A phenylalanine on one of the strands of the target, a NUDIX hydrolase, lies within a broad nonpolar surface flanked by loops and a lysine-rich helix. The starting design, a 69-residue minibinder, lays two helices across this surface. All structures here are computed, and every effect comes from a model's assessment of the predicted interface, not from measurement.

Target sequence: MTKMKSEKLKKIKMPVLVVSAFIKKDNKFLLTFDPKFEFWRVPGGKPKFGEKIEDALKREIKEELGVEISIDKFLGFGQDIVTPWRKVIGSRLILYFECHIISGEIKKSKEVADFAWLTLKEIKKHKNLEPAMLDFFKRFNFKNKF

Starting binder: MLTEDEILEIWRKMNDQAIQIVLDKFFKDGDTSVPSLDDIQDFAEKLQRAMKDAFRRFQRLLRAWLRSR

Predicted complex (target, then binder):
Amino acid sequence: MTKMKSEKLKKIKMPVLVVSAFIKKDNKFLLTFDPKFEFWRVPGGKPKFGEKIEDALKREIKEELGVEISIDKFLGFGQDIVTPWRKVIGSRLILYFECHIISGEIKKSKEVADFAWLTLKEIKKHKNLEPAMLDFFKRFNFKNKF
Amino acid sequence: MLTEDEILEIWRKMNDQAIQIVLDKFFKDGDTSVPSLDDIQDFAEKLQRAMKDAFRRFQRLLRAWLRSR
Repeated sequence: MTKMKSEKLKKIKMPVLVVSAFIKKDNKFLLTFDPKFEFWRVPGGKPKFGEKIEDALKREIKEELGVEISIDKFLGFGQDIVTPWRKVIGSRLILYFECHIISGEIKKSKEVADFAWLTLKEIKKHKNLEPAMLDFFKRFNFKNKF
Repeated sequence: MLTEDEILEIWRKMNDQAIQIVLDKFFKDGDTSVPSLDDIQDFAEKLQRAMKDAFRRFQRLLRAWLRSR
């Protein structure tokens, strides 16, 4: 074992909870490109201390896309163990919700350099997806049986 | 002596087990009802607690493993 690997293991970070939105319009969902991590994901973020998950999701969507949403249902979760952008070992658990826009027009932001409205089939075939979203697809039948 | 990859796999399994206990309480076999947002808030809080508790147990194992090398 090298010193570098042992130091990396000492930097394992506390797991974090994230909330993210599959924003639905007709039979399509909004997929966003994160220019910092260079992958495609659905929008969302971490709840603040003491913040309820519904409020956290609505706040994050407003910040990232400029729209107001309503949360329709819980879809499930996904995990990843490695956080490449931090060069540390950690885990994220992402809770996924189906949502719809109630007001506003989608705008790009610092976290959203591009976006696309895609069917579920197109998303599942999309390259370079956030790893937690791939894990979510493996755990849950997103086709609405949950 | 466990390798680094084996230690990381233990963490993944410990974390998965902690999560599964919470899931079993909220999504029993044969229950297809959609939980309310209040139910999901309680679920999320319990899930965060379970993940943190599992992480603390893993940290004890990791420290022991680092000392034994």

Mutations are always in the binder, and each variant is built on and compared with the reference, the best design so far.

We begin with E4→Q and F55→I. E4, in the first helix, touches target K5 and L9, while F55, in the second, covers target I12, K13, M14 and P15. The variant is predicted to bind worse. The pose shifts, Q4 moves to target W85, and I55 reaches only M14 and P15. A short, branched side chain may cover this loop poorly, though the lost charge could also matter.

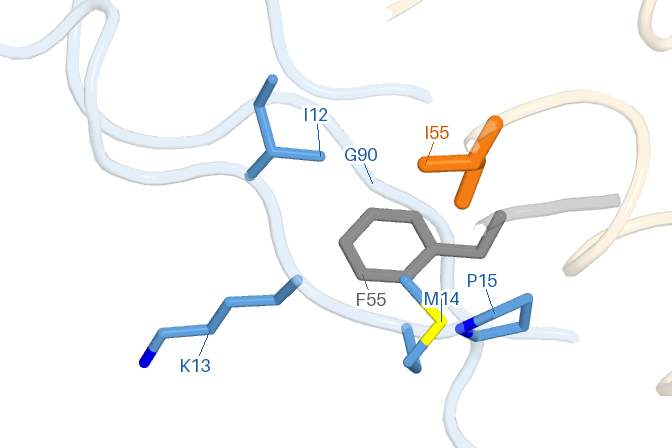
F55→I beside target I12 to P15, with the old side chain gray, the new one orange and target residues blue. Each close-up shows one of several predicted models, with close polar atoms joined by dashes; the text follows the consensus of the predictions, so the two can differ.

Next come D31→S, at a loop position with no steady contact, and I40→V, where the second helix meets target I53, F74 and F97. The pair is expected to enhance affinity and becomes the reference. V40 keeps both phenylalanines, S31 stays free, and binder V34 gains target L75. The smaller valine may seat the helix more comfortably, but the credit cannot be divided.

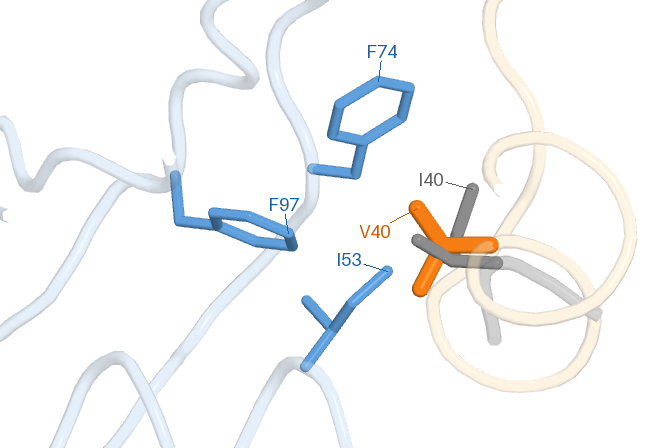
I40→V among target I53, F74 and F97.

E9→D alters a first-helix residue that makes no steady contact, and V34→N replaces a loop residue resting on target F74, L75 and F140. Predicted binding is about the same, so the reference stays. Neither new residue holds a contact, but the pose shifts and binder F27 and P35 reach target F146, perhaps compensating.

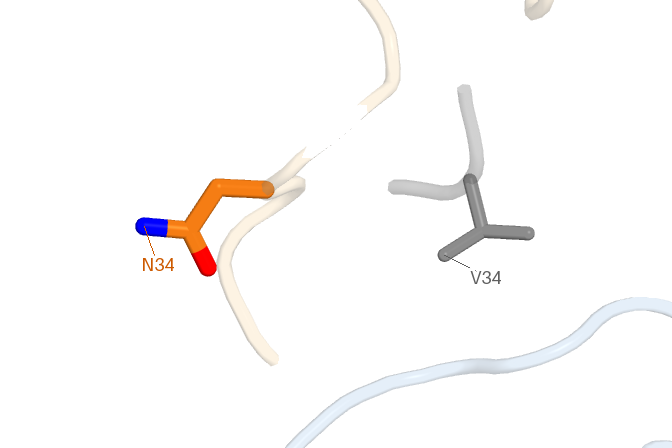
V34→N, with the old binder laid onto the new pose and no target residue near enough to draw.

A44→L enlarges a second-helix residue that grazes target L17, I53 and L95, while R69→Q replaces the terminal arginine, hydrogen-bonded to target S6. By the model, this variant is less likely to bind. L44 presses on all three neighbors, and Q69 loses the bond. More contact need not mean better fit: leucine may crowd a space suited to alanine.

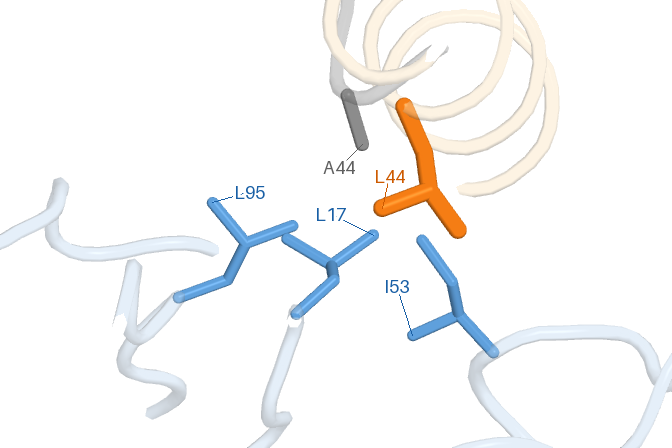
A44→L against target L17, I53 and L95.

F55→M and R69→Y revisit the ring over target I12 to P15 and the bond to target S6. Affinity is expected to change little, and neither is kept. M55 retains I12, M14 and P15 and adds target I89, so a long, flexible side chain seems able to replace the ring. Y69 loses the bond, which hints that leucine 44 was the previous variant's problem.

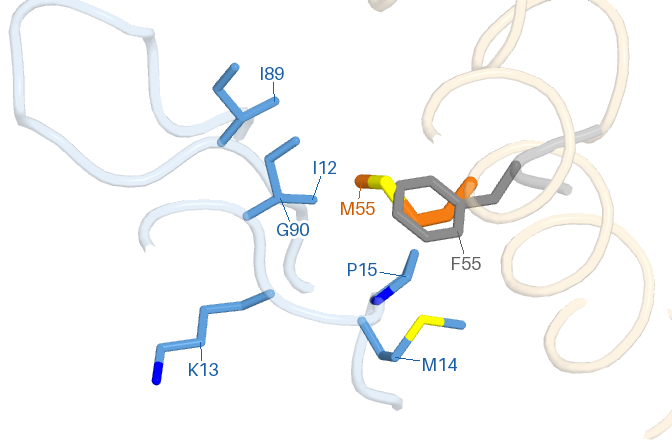
F55→M near target I12 to P15 and I89.

E9→D returns at its noncontacting position, now with N15→Y, which replaces a first-helix hydrogen bond to target Q79. This variant is predicted to bind better, and both mutations are carried forward. Y15 lies against target P15 and G90, and in the shifted pose binder F27 meets target F77, F140 and F146. Since D9 still touches nothing, the tyrosine's broad ring is the likelier contributor.

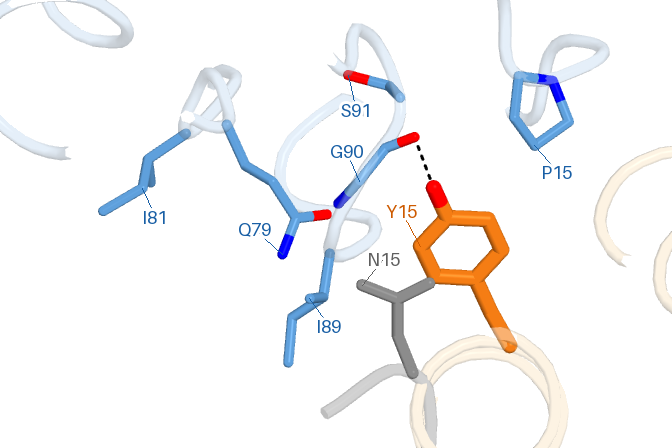
N15→Y among target P15, Q79, G90 and S91.

F27→I changes the end of the first helix, which contacts target F74, F77, F140 and F146. It comes with L37→V, a second-helix position on target I71 and F97. Together they are expected to reduce affinity. I27 loses the whole aromatic cluster, and V37 only brushes target K73 and F74. Either loss of nonpolar contact could be responsible.

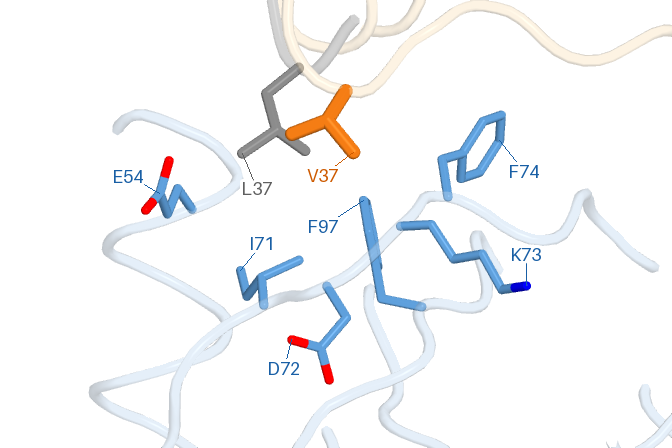
L37→V near target I71, K73, F74 and F97.

I7→L changes a first-helix residue without steady contacts, while L37→G strips away the side chain on target I71 and F97. The model finds binding about equally likely, and the reference stands. L7 picks up target L9, and G37 touches nothing. Unless that gain masks a loss, L37 is dispensable, pointing to F27→I as the earlier liability.

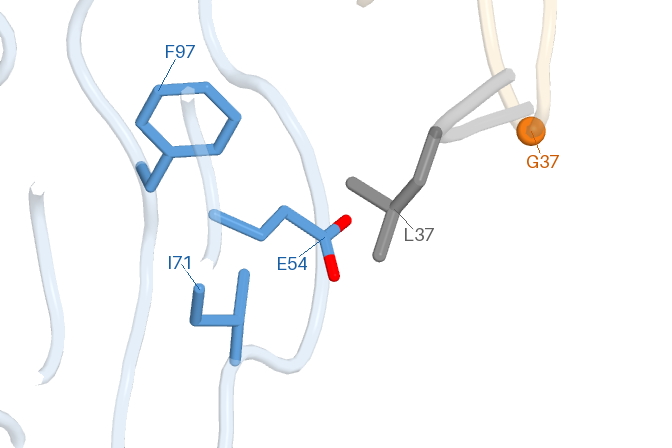
L37→G beside target E54, I71 and F97.

Now consider D5→Y and Q41→Y. D5, in the first helix, forms a salt bridge with target K8. Q41, in the second, lies on target K52 and I53 and hydrogen-bonds to the I53 backbone. Predicted binding is far worse. Y41 touches target I53 and E54 without that bond, and Y5 has no partner. Both polar links probably help position the helices, and both are gone.

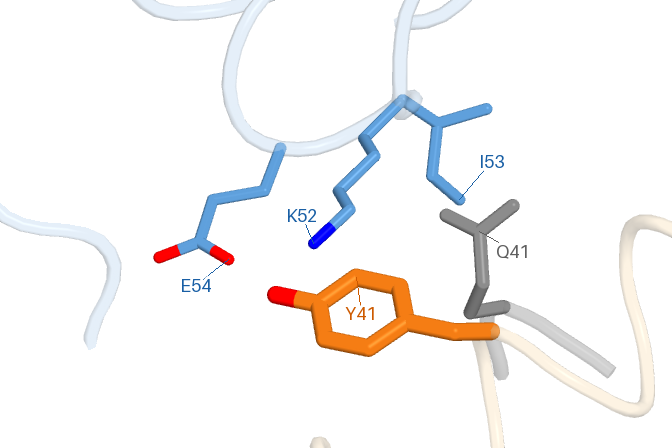
Q41→Y near target K52, I53 and E54.

V40→L enlarges the residue on target I53, F74 and F97, and F55→V shrinks the one over target I12 to P15. The variant is much less likely to bind, by the model, which cannot place it reliably. There are no trustworthy contacts to read, though crowding at 40 and poor coverage at 55 would fit the earlier results.

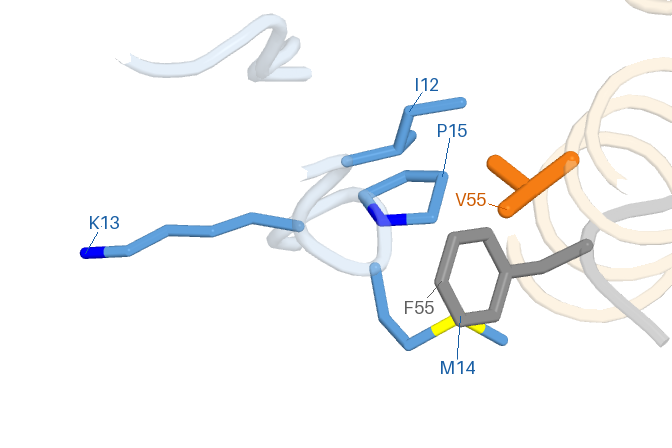
F55→V beside target I12 to P15.

D5→N and Q41→A put a neutral amide at the salt bridge to target K8 and a methyl group at the bond to the target I53 backbone. A large drop in affinity is expected. The pose shifts, and neither new residue keeps a steady contact. Bulk cannot be blamed here, which strengthens the case that at least one polar link matters.

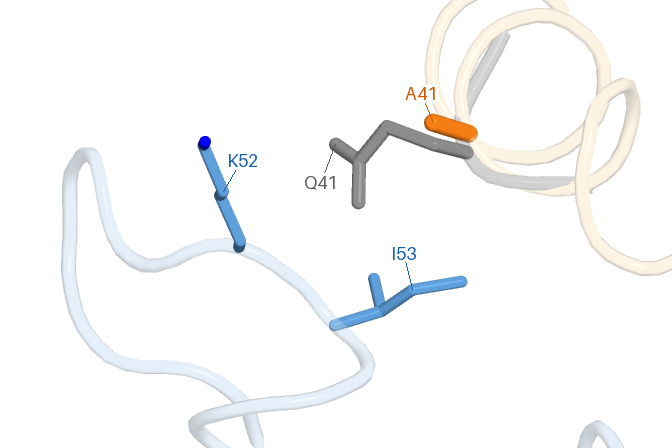
Q41→A near target K52 and I53.

L8→V shortens a first-helix residue touching target K8 and I12, and P35→I replaces a loop residue on target F74 and F146. The design is predicted to bind about as well and is not adopted. V8 keeps only K8 and I35 only F74, while binder I7 gains target L9. These positions seem to tolerate nonpolar substitutes.

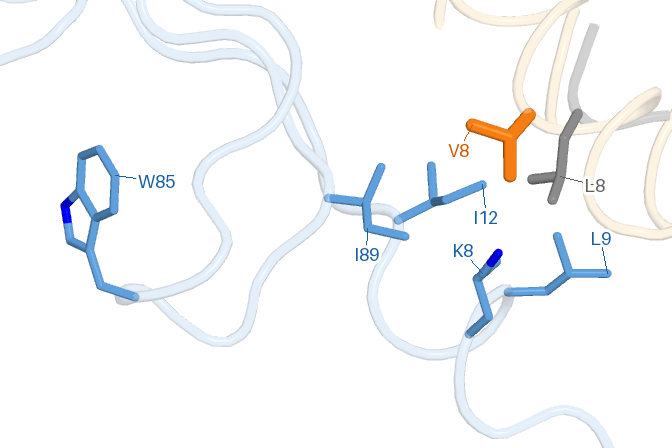
L8→V near target K8, L9 and I12.

L23→I alters the first helix where it rests on target F77, and Q48→Y alters the second at target L17. Expected affinity barely moves, leaving the reference in place. I23 preserves its contact, as a similar side chain might, while Y48 merely skims target M14 and L17, apparently finding little to cover.

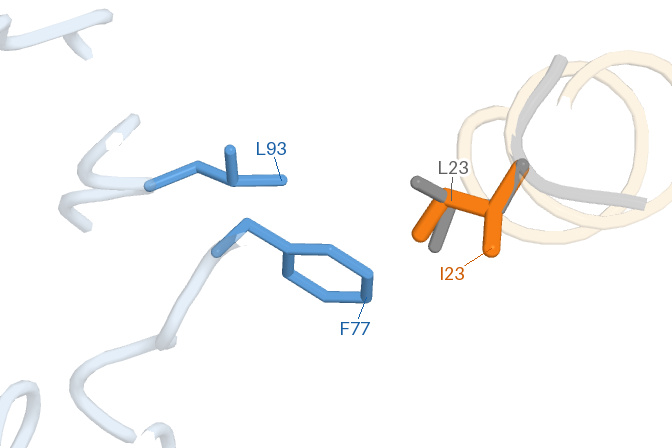
L23→I beside target F77 and L93.

Late in the second helix, F58→W enlarges a ring on target I12, and L66→A trims a residue now without steady contact. This pair is predicted to bind far worse. W58 still touches I12 and A66 remains free, so the local contacts do not explain the drop. Farther away, binder F43 and L47 lose target L95 and L17.

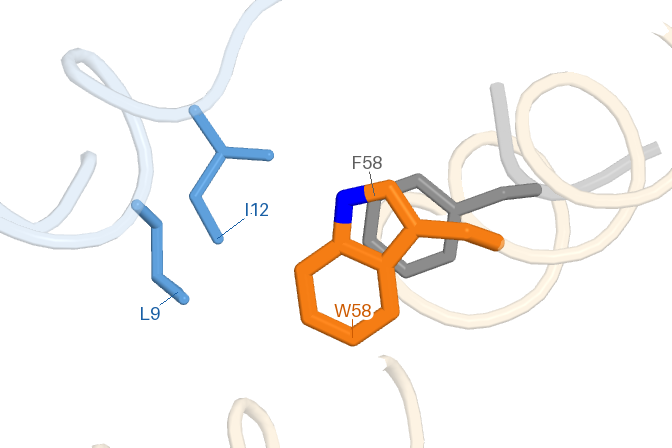
F58→W beside target L9 and I12.

R12→F comes alone, at a first-helix position with no steady contact in the reference. The model rates it more likely to bind, and it becomes the new reference. F12 settles on target I81 and I89, and binder Y15 gains a hydrogen bond to target S91. The gain belongs to this mutation, probably because a ring covers two isoleucines better than a charged arginine can.

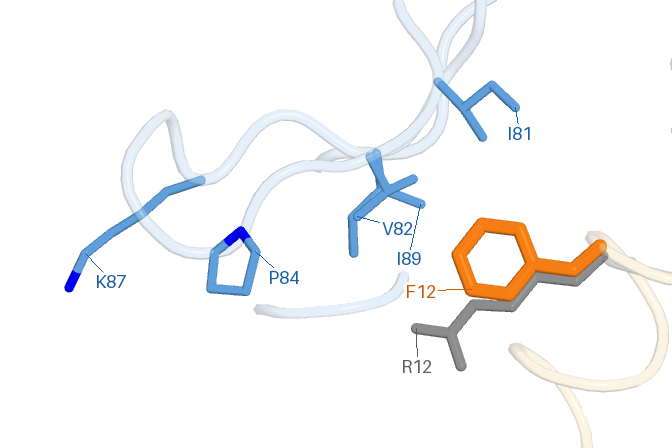
R12→F near target I81, P84 and I89.

L8→K and L23→P both change the first helix, where the leucines touch target I12 and I89, and target F77, respectively. Affinity is expected to fall sharply. The pose shifts, binder K8 lies on target I81 and I89, P23 loses contact, and the D5 salt bridge breaks. Proline may distort the helix, and lysine is a poor match for isoleucines.

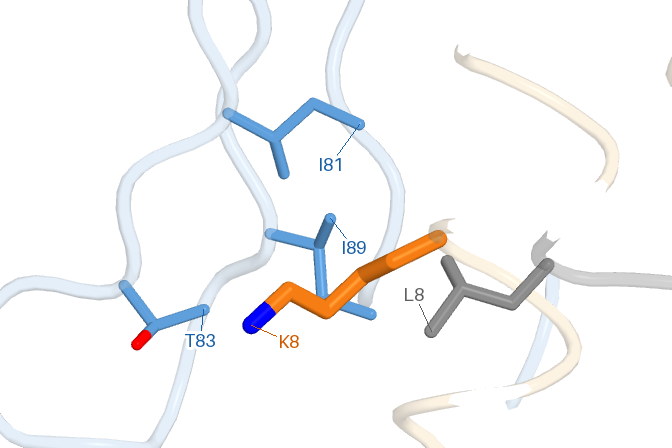
L8→K near target I81, T83 and I89, with the old binder laid onto the new pose.

G30→N in the loop and Q59→E in the second helix replace residues without steady contacts. Predicted binding is essentially unchanged, and neither is retained. N30 just reaches target F146 and E59 stays free, consistent with peripheral positions.

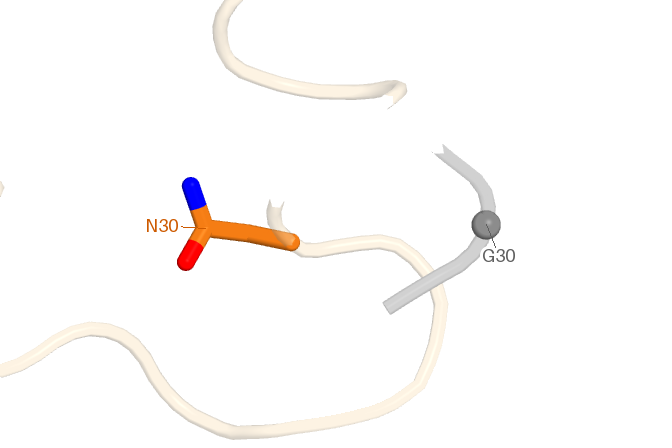
G30→N, with the old binder laid onto the new pose and no target residue within drawing range.

E4→D shortens a residue that touches target K5, S6 and L9 and bonds to the S6 backbone, while S33→G trims a loop residue grazing target F146. By the model, binding is about as likely as before, so the reference holds. D4 still bonds to S6 and touches L9, and G33 stays near F146, suggesting a conservative exchange.

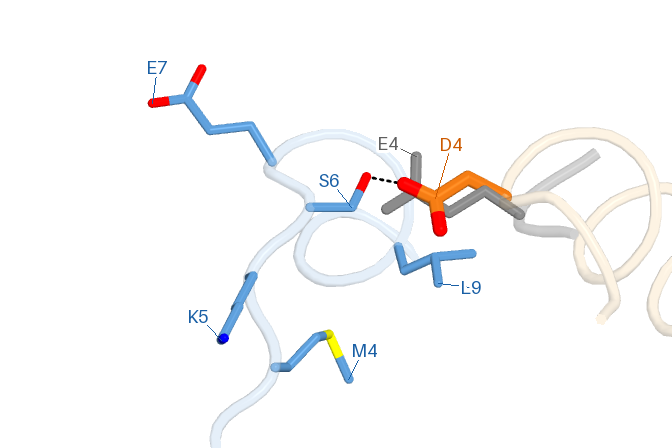
E4→D beside target K5, S6 and L9.

The best design overall carries E9→D, R12→F, N15→Y, D31→S and I40→V. It is predicted to bind far better than the start, with a confidently modelled interface.

Final binder: MLTEDEILDIWFKMYDQAIQIVLDKFFKDGSTSVPSLDDVQDFAEKLQRAMKDAFRRFQRLLRAWLRSR

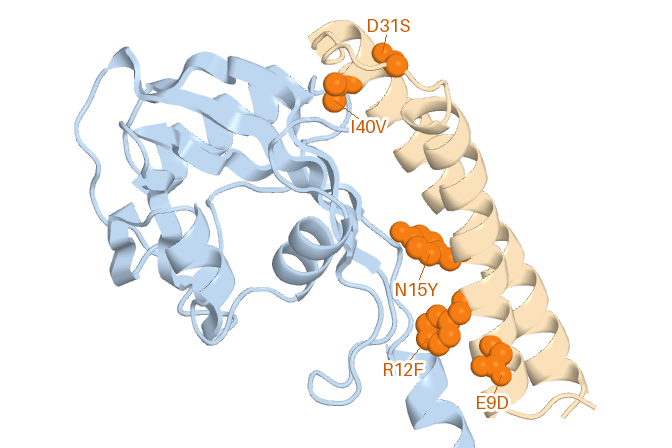
The final complex, with the target pale blue, the binder pale orange and side chains that differ from the start as orange spheres.

Against this target, the predictions favor broad nonpolar coverage held by a few polar links. They favor rings along the binder's first helix: F12 on target I81 and I89, Y15 on target P15 with hydrogen bonds to Q79 and S91, and F27 in the target's phenylalanine cluster. On the second helix, they favor compact V40 and A44 near target I53, and phenylalanine or methionine at 55 over target I12 to P15. They also favor keeping an acid at 5 for target K8 and glutamine at 41 for the target I53 backbone, although these two were never changed separately.

The changes to avoid, each inferred from paired mutations, are leucine at 40 or 44, short branched residues at 27 or 55, lysine at 8 with proline at 23, and tryptophan at 58 with alanine at 66. The connecting loop and position 37 appear more forgiving.